The target was a DUF3231 family protein from Bacillaceae.

Target sequence: MRNPFEAIKETIKNFADNEPKPPLHVGEVMDLWTLYTAFHEAHSLYYIALNMTTDPELLHTIHTAIEGSREDTKMIEDFLLKEGVPLPLTNAEKPLSNPDSVPEGVKLTDDEIANLISVKVAAV

Starting minibinder sequence: RNRRYRKILARFQILRILVRGGVRYLDNGPDAGDILIDALAEARDILDENDLDEDYPAAFLLRIFVSRAFR

Co-folded model of the target and the binder:
């Protein structure tokens, strides 16, 4: 099987042409809404993870993910509003707490957190 | 050690590139295909630098491109 990146590049080249910017199609809106809500769901999970781990390297990884995802979520939000598209409902971010105060029976380990984050990134 | 976290960070960086590329493509006129091609090339470089394979599909970009191509 061909590399997926090469297949996508071939497809783009074959279909790109010289039309004015079209208004957003319903499928494009749905794709943006899906991504926007997925980022907000992931933010909730990232904050849950911050409440569980004390590993400085994992904390850095999670904070980097939050910062980047917030910027991209803002970009999608601004674009949707500029195009006149209403925003979908989203979850609230979880409050921060001290990991030492979290009962051990509800914590994920650092390896389990890394697995969960990896799965969420791949699903998008 | 932290090799796993480095790969997670690389995948986040790839996701950022693809999302930003897709939004910029939608926000530009019909000759914006180069924006997607450039984003895919940058994502490929990061995959290669971090020994990541084809397990990171560009499903979002594919859906965005197909939606526009078949409108």
């Amino acid at each position: 099987m061909r590399n997926p990146f090469e297949a996508i590049k071939e497809t783009i080249k074959n279909f790109a042409d010289n039309e004015p910017k079209p208004p957003l199609h319903v499928g494009e809106v749905m794709d943006l809404w899906t991504l926007y809500t997925a980022f907000h769901e992931a933010h909730s999970l990232y904050y849950i993870a911050l409440n569980m781990t004390t590993d400085p390297e994992l904390l850095h990884t999670i904070h980097t993910a939050i910062e980047g995802s917030r910027e991209d979520t803002k970009m999608i939000e601004d674009f949707l509003l500029k195009e006149g598209v209403p925003l979908p409902l989203t979850n609230a971010e979880k409050p921060l707490s001290n990991p030492d105060s979290v009962p051990e029976g509800v914590k994920l380990t650092d390896d389990e957190i890394a697995n969960l984050i990896s799965v969420k990134v791949a699903a998008v | 050690r932290n090799r796993r976290y480095r790969k997670i960070l690389a995948r986040f960086q790839i996701l950022r590139i693809l999302v930003r590329g897709g939004v910029r493509y939608l926000d530009n006129g019909p000759d914006a295909g180069d924006i997607l091609i450039d984003a895919l090339a940058e994502a490929r470089d990061i995959l290669d630098e971090n020994d990541l394979d084809e397990d990171y599909p560009a499903a979002f970009l594919l859906r965005i491109f197909v939606s526009r191509a078949f409108r």

Every binding outcome rests on a computed assessment of a predicted structure, and neither was measured.

The first mutant, D27E with L36E, was a poorer predicted binder than its parent, the starting design. In binder helix 1, D27 had formed salt bridges with target K21 and K82, and the longer glutamate kept only the one to K82. In helix 2, L36 had rested against target I12, whereas E36 found no lasting partner. A charge is a poor match for isoleucine, though either swap could have been responsible.

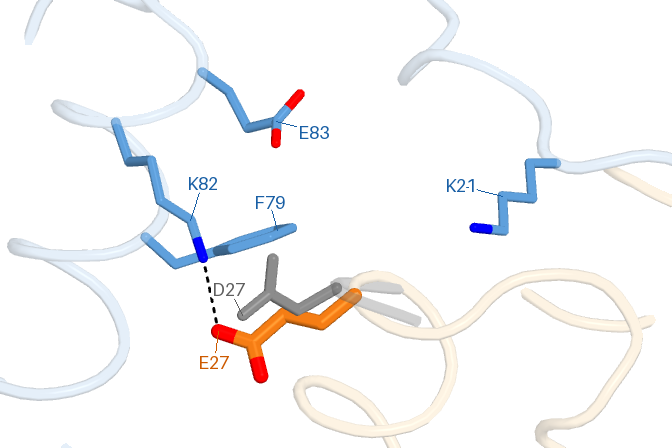
D27E is shown with target K21, F79, K82 and E83, with the old side chain gray, the new one orange and target residues blue. Dashes in these pictures mark polar contacts in a single prediction; the text goes by what most predictions agree on, which may be fewer bonds.

P30A with L40F left predicted binding essentially unchanged. The binder's loop proline had lain against target D17 and E19, which alanine only grazed. In helix 2, L40 had covered target F5, I8 and K9, while phenylalanine met I8 and I12. One set of greasy contacts may simply have replaced another.

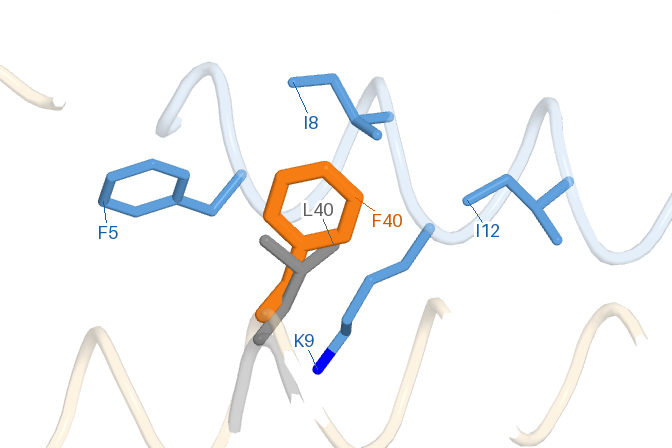
L40F is shown with target F5, I8, K9 and I12.

The P30Y, F65Y mutant was a comparable predicted binder. Tyrosine in the binder loop met target E19 and P20 instead of D17 and E19. In helix 3, F65 had touched target T11, I12 and F15, and the more polar Y65 retained only I12. Position 30 appeared permissive, having accepted both a small and a large replacement.

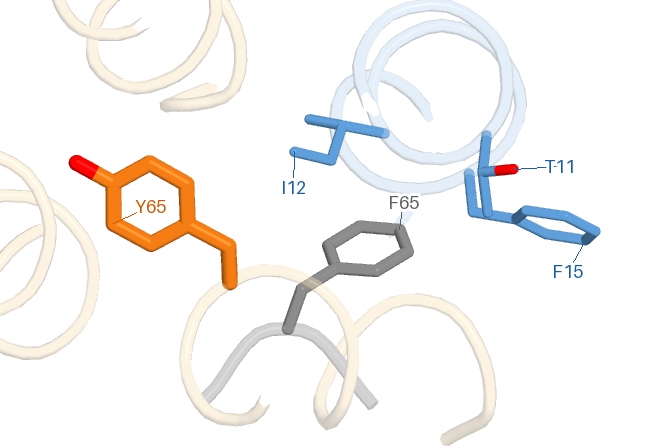
F65Y is shown with target T11, I12 and F15.

Combining D31N with L40I made little difference to predicted binding. Binder D31, in a loop, had hydrogen-bonded to the backbone of target N18, while asparagine merely brushed target D17. Binder I40 preserved the leucine's contacts with target F5, I8 and K9, as suits a hydrophobic side chain of the same size.

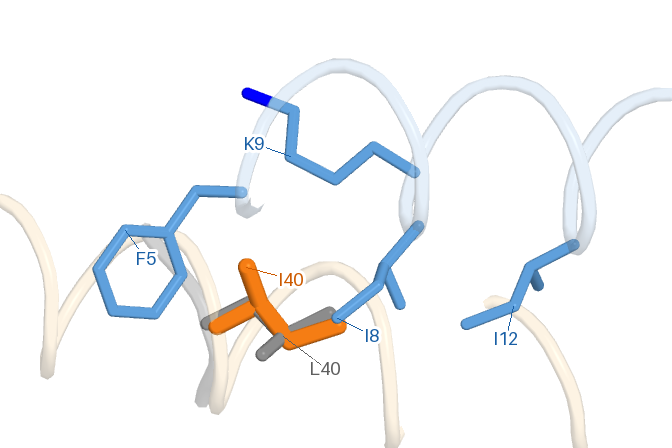
L40I is shown with target F5, I8, K9 and I12.

L26V with R71Y was predicted to diminish binding. Binder L26, in helix 1, had reached target L24, E28, L32 and F79, but the shorter valine reached only F79. At the binder's C-terminus, tyrosine kept the arginine's contact with target H25 and lost P22. The salt bridge from binder D27 to target K21 also disappeared. Reduced coverage of the hydrophobic patch was a plausible cause, though it could not be separated from the terminal swap.

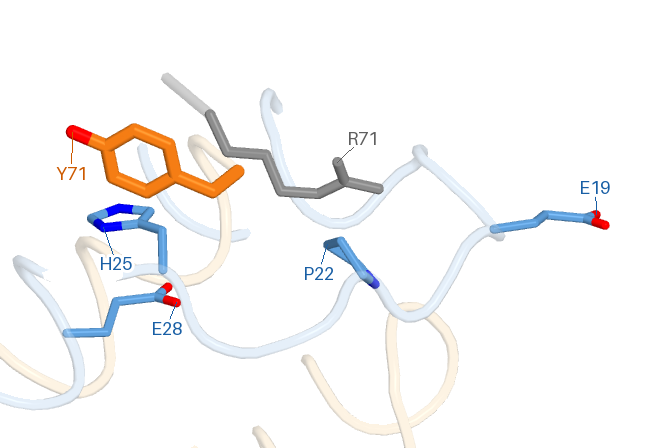
R71Y is shown with target E19, P22, H25 and E28.

Predicted binding held about level with N28E and F65I. Binder loop residue 28 only skimmed target K21 as either asparagine or glutamate, so the added charge made no salt bridge. Binder I65 had no persistent contact, giving up those of the phenylalanine with target T11, I12 and F15. Along with the tyrosine result, this suggested that the ring's contacts were dispensable.

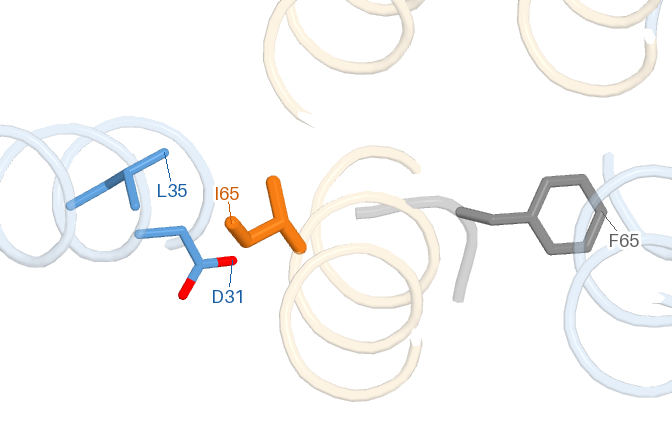
F65I is shown with target D31 and L35, with the old binder superimposed on the new pose.

V19W with R44H gave a poorer predicted binder. In helix 1, V19 had sat among target L35, F39 and I76. Tryptophan lost F39 but added M75 and D72, hydrogen-bonding to the latter's backbone. In helix 2, H44 kept the arginine's hydrogen bond to target N3 and also touched F5. Farther along helix 1, binder V23 lost target F79, and binder L26 lost target L24 and E28. The bulky indole may have unsettled its neighbours' fit, outweighing its new contacts.

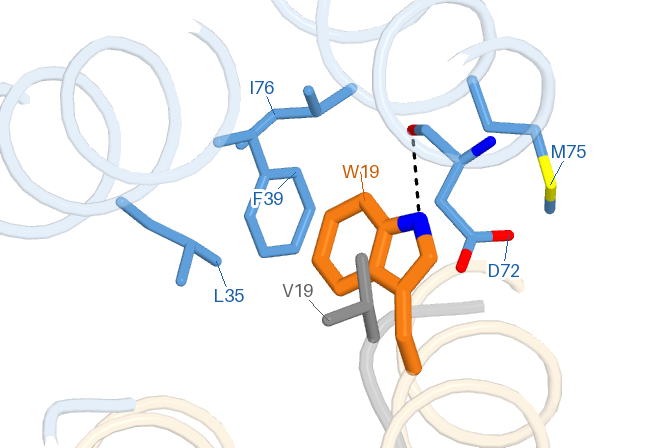
V19W is shown with target L35, F39, D72, M75 and I76.

The L15A, L26F mutant was predicted to diminish binding. Binder L15, in helix 1, had leaned on target F39 and V124, while alanine lost F39 and scarcely reached V124 or D72. Binder F26 kept target L24, L32 and F79 but dropped E28. Removing hydrophobic bulk at 15 seemed the likelier cost, although the ring at 26 may also have fitted less well.

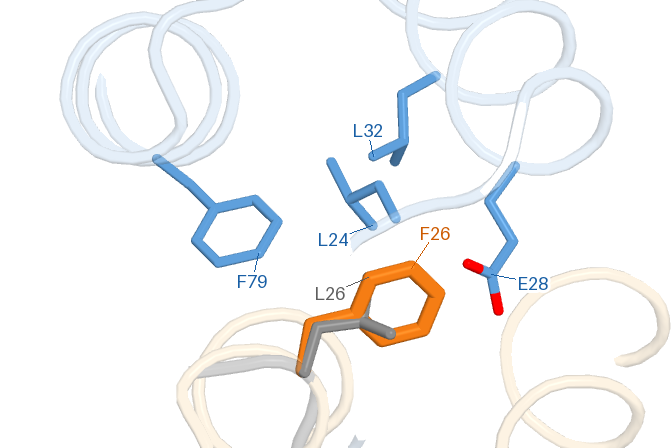
L26F is shown with target L24, E28, L32 and F79.

R1K with D31N had no clear effect on predicted binding. The binder's N-terminal arginine had lacked a stable partner, and lysine formed a salt bridge with target D55. Binder N31 exchanged the hydrogen bond to target N18 for one between its own backbone and that of target D17. Such peripheral polar contacts probably compete with water and so contribute little.

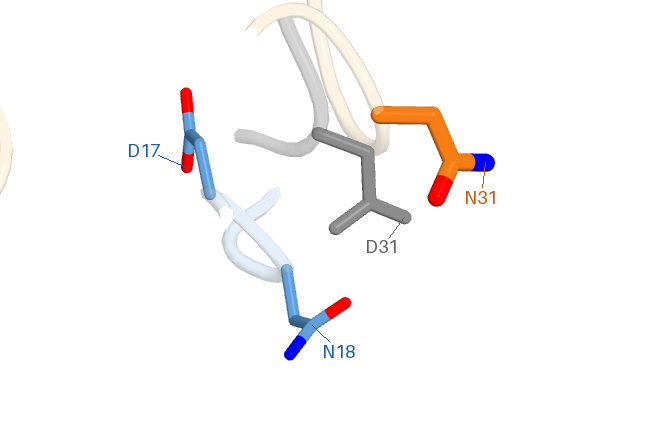
D31N is shown with target D17 and N18.

F12L with L15I made a better predicted binder and became the parent. Both swaps lay in helix 1. Binder F12 had touched target Y46, A65, I117 and V121, and the smaller leucine settled against T64, A65 and V121. Binder I15 kept target F39 and V124 and added V121. The pose shifted, bringing binder R11 against target V121 and giving binder Y25 a hydrogen bond to the backbone of target I12, while binder V19 traded target L35 for D72. The two aliphatic side chains may have let the helix seat more comfortably, but neither was tested alone.

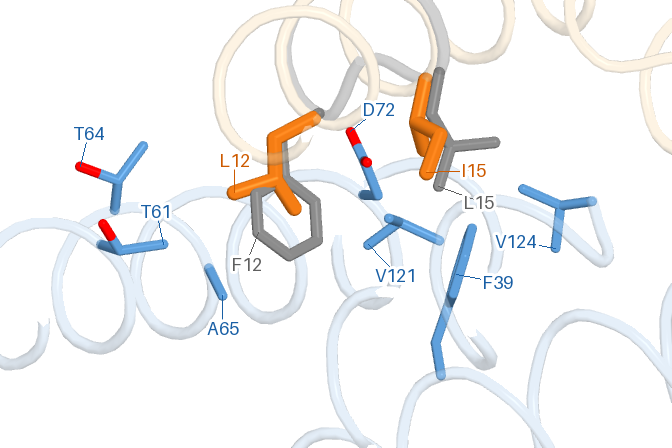
F12L and L15I are shown with target F39, T61, T64, A65, D72, V121 and V124.

Against this new parent, F60L with A69V was predicted to diminish binding. In helix 3, F60 had contacted target L35 and V124 and shared a backbone hydrogen bond with V124. Leucine touched T34 and L35 but lost both links to V124. Binder A69 had nestled against target T11 and F15, whereas valine held no regular contact. The ring may have helped secure the target's C-terminus, or the branched valine may have been too large for the alanine's place.

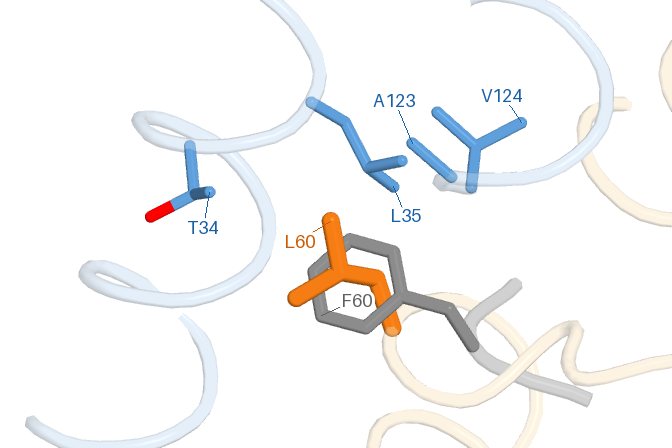
F60L is shown with target T34, L35, A123 and V124.

R1S with R11M was predicted to boost binding, and both swaps joined F12L and L15I in the parent. Binder residue 1 had no consistent target contact before or after. In helix 1, R11 had lain against target V121 and A122, and methionine kept only V121. Elsewhere, binder L40 regained target F5, while a few other contacts vanished. An uncharged chain plausibly suited this nonpolar surface better, but the contacts alone did not explain the gain or assign it to one swap.

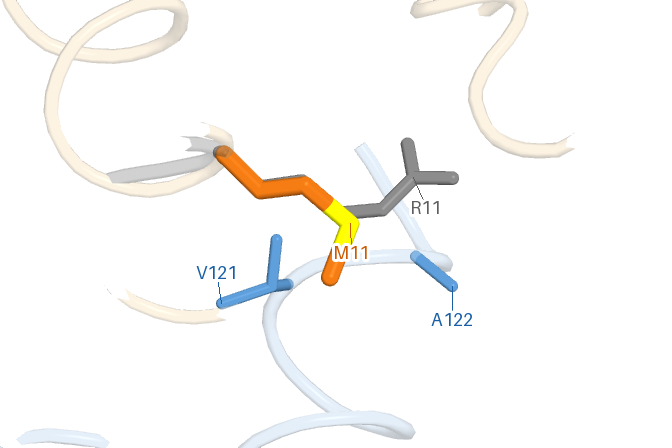
R11M is shown with target V121 and A122.

The V19L, A43L mutant was a far poorer predicted binder. Binder L19 retained the valine's contacts with target F39, D72 and I76 and added M75. In helix 2, residue 43 touched target F5 as either alanine or leucine. Binder F60 lost target T34 and its backbone hydrogen bond to target V124, and binder L9 lost target H60. Extra bulk at either swapped site may have strained the fit, though the contacts gave little sign of so large a drop.

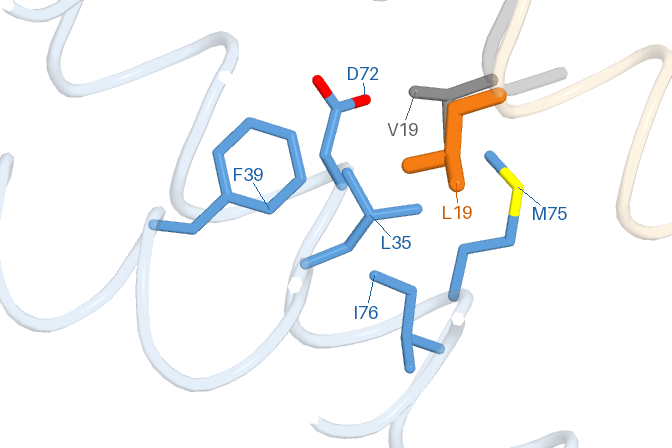
V19L is shown with target L35, F39, D72, M75 and I76.

L9S with L40M yielded a similar predicted binder, and the parent stayed in place. In helix 1, L9 had spanned target H60, T61 and T64, while serine made only glancing contact with T61. Binder M40 kept target F5 and added I12. Either the leucine at 9 mattered little on that fairly polar surface, or the methionine offset its loss.

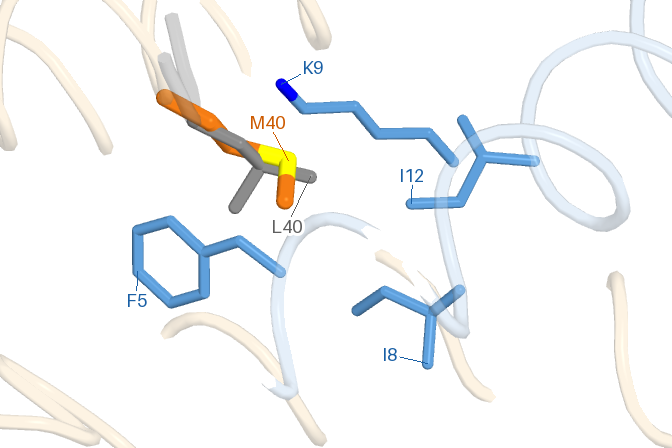
L40M is shown with target F5, I8, K9 and I12.

A32T with A58S was predicted to diminish binding. Binder A32, in helix 2, had just grazed target A16, and threonine made no sustained contact. In the loop before helix 3, S58 drew closer to target V124 than alanine had and hydrogen-bonded to its backbone. Meanwhile, binder L26 lost target L32 and binder N28 lost target K21. Threonine's weaker helix preference might have contributed, but the contacts left the cause unclear.

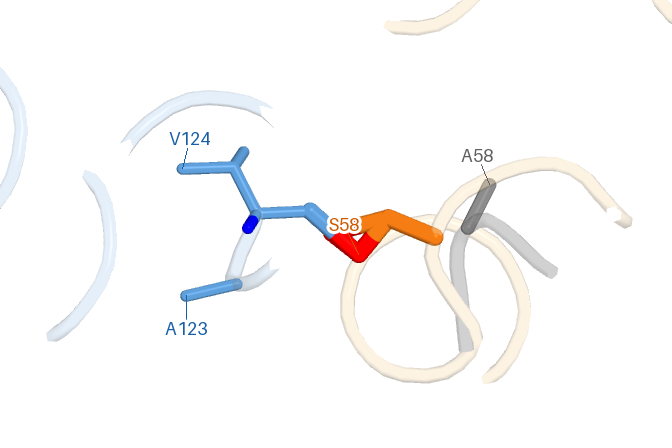
A58S is shown with target A123 and V124.

V19N with R68F produced a much poorer predicted binder. Binder N19 kept target F39 and hydrogen-bonded to D72 but lost I76, placing a polar amide in a largely hydrophobic site. In helix 3, R68 had lain along target F15 and P22 and formed a salt bridge with E28. Phenylalanine gave up all of these and only brushed target L35, which binder F60 also lost. Both swaps removed well-matched chemistry, so either could have driven the decline.

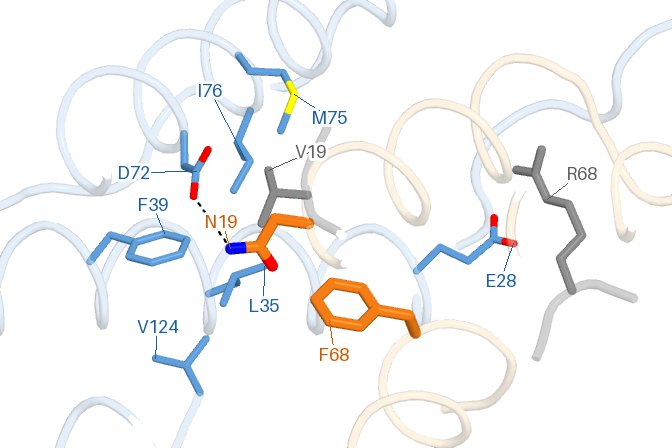
V19N and R68F are shown with target E28, L35, F39, D72, M75, I76 and V124.

The best design carried R1S, R11M, F12L and L15I. It was a far better predicted binder than the start, with a confidently modelled interface.

Final sequence: SNRRYRKILAMLQIIRILVRGGVRYLDNGPDAGDILIDALAEARDILDENDLDEDYPAAFLLRIFVSRAFR

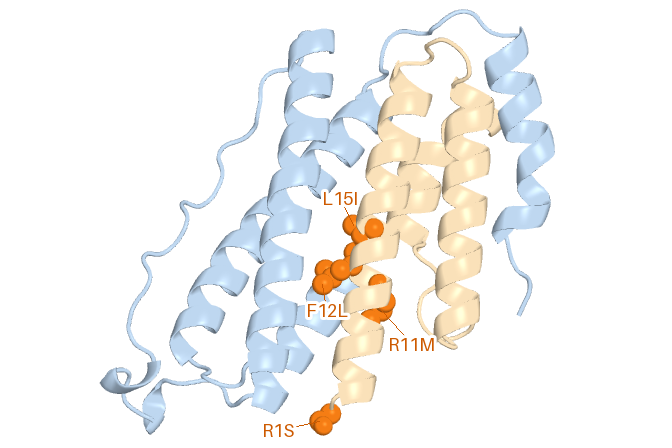
The final complex is shown with the target pale blue, the binder pale orange and the side chains that differ from the start as orange spheres.

Because the swaps came in pairs, preferences at single positions remained inferences. The predictions favored a medium-sized, nonpolar face on binder helix 1: M11 against target V121, L12 against T64, A65 and V121, and I15 against F39, V121 and V124. They favored valine at binder 19, beside target F39 and I76, and leucine at binder 26, against target L32 and F79, since every mutant altering either was a poorer predicted binder. In helix 3 they favored aromatic F60 at target L35 and V124, and small A69 against target T11 and F15. The charges worth keeping appeared to be binder R68, paired with target E28, and binder D27, paired with target K21 and K82.

Binder position 40 accepted each hydrophobic residue tried, and positions 30, 31 and 65 tolerated their replacements. The predictions argued against larger or polar residues at binder 19, alanine at 15 and a charge at 36 facing target I12. Extra hydrogen bonds were no guarantee of improvement, and the models favored closely fitted hydrophobic side chains supported by a few well-placed salt bridges.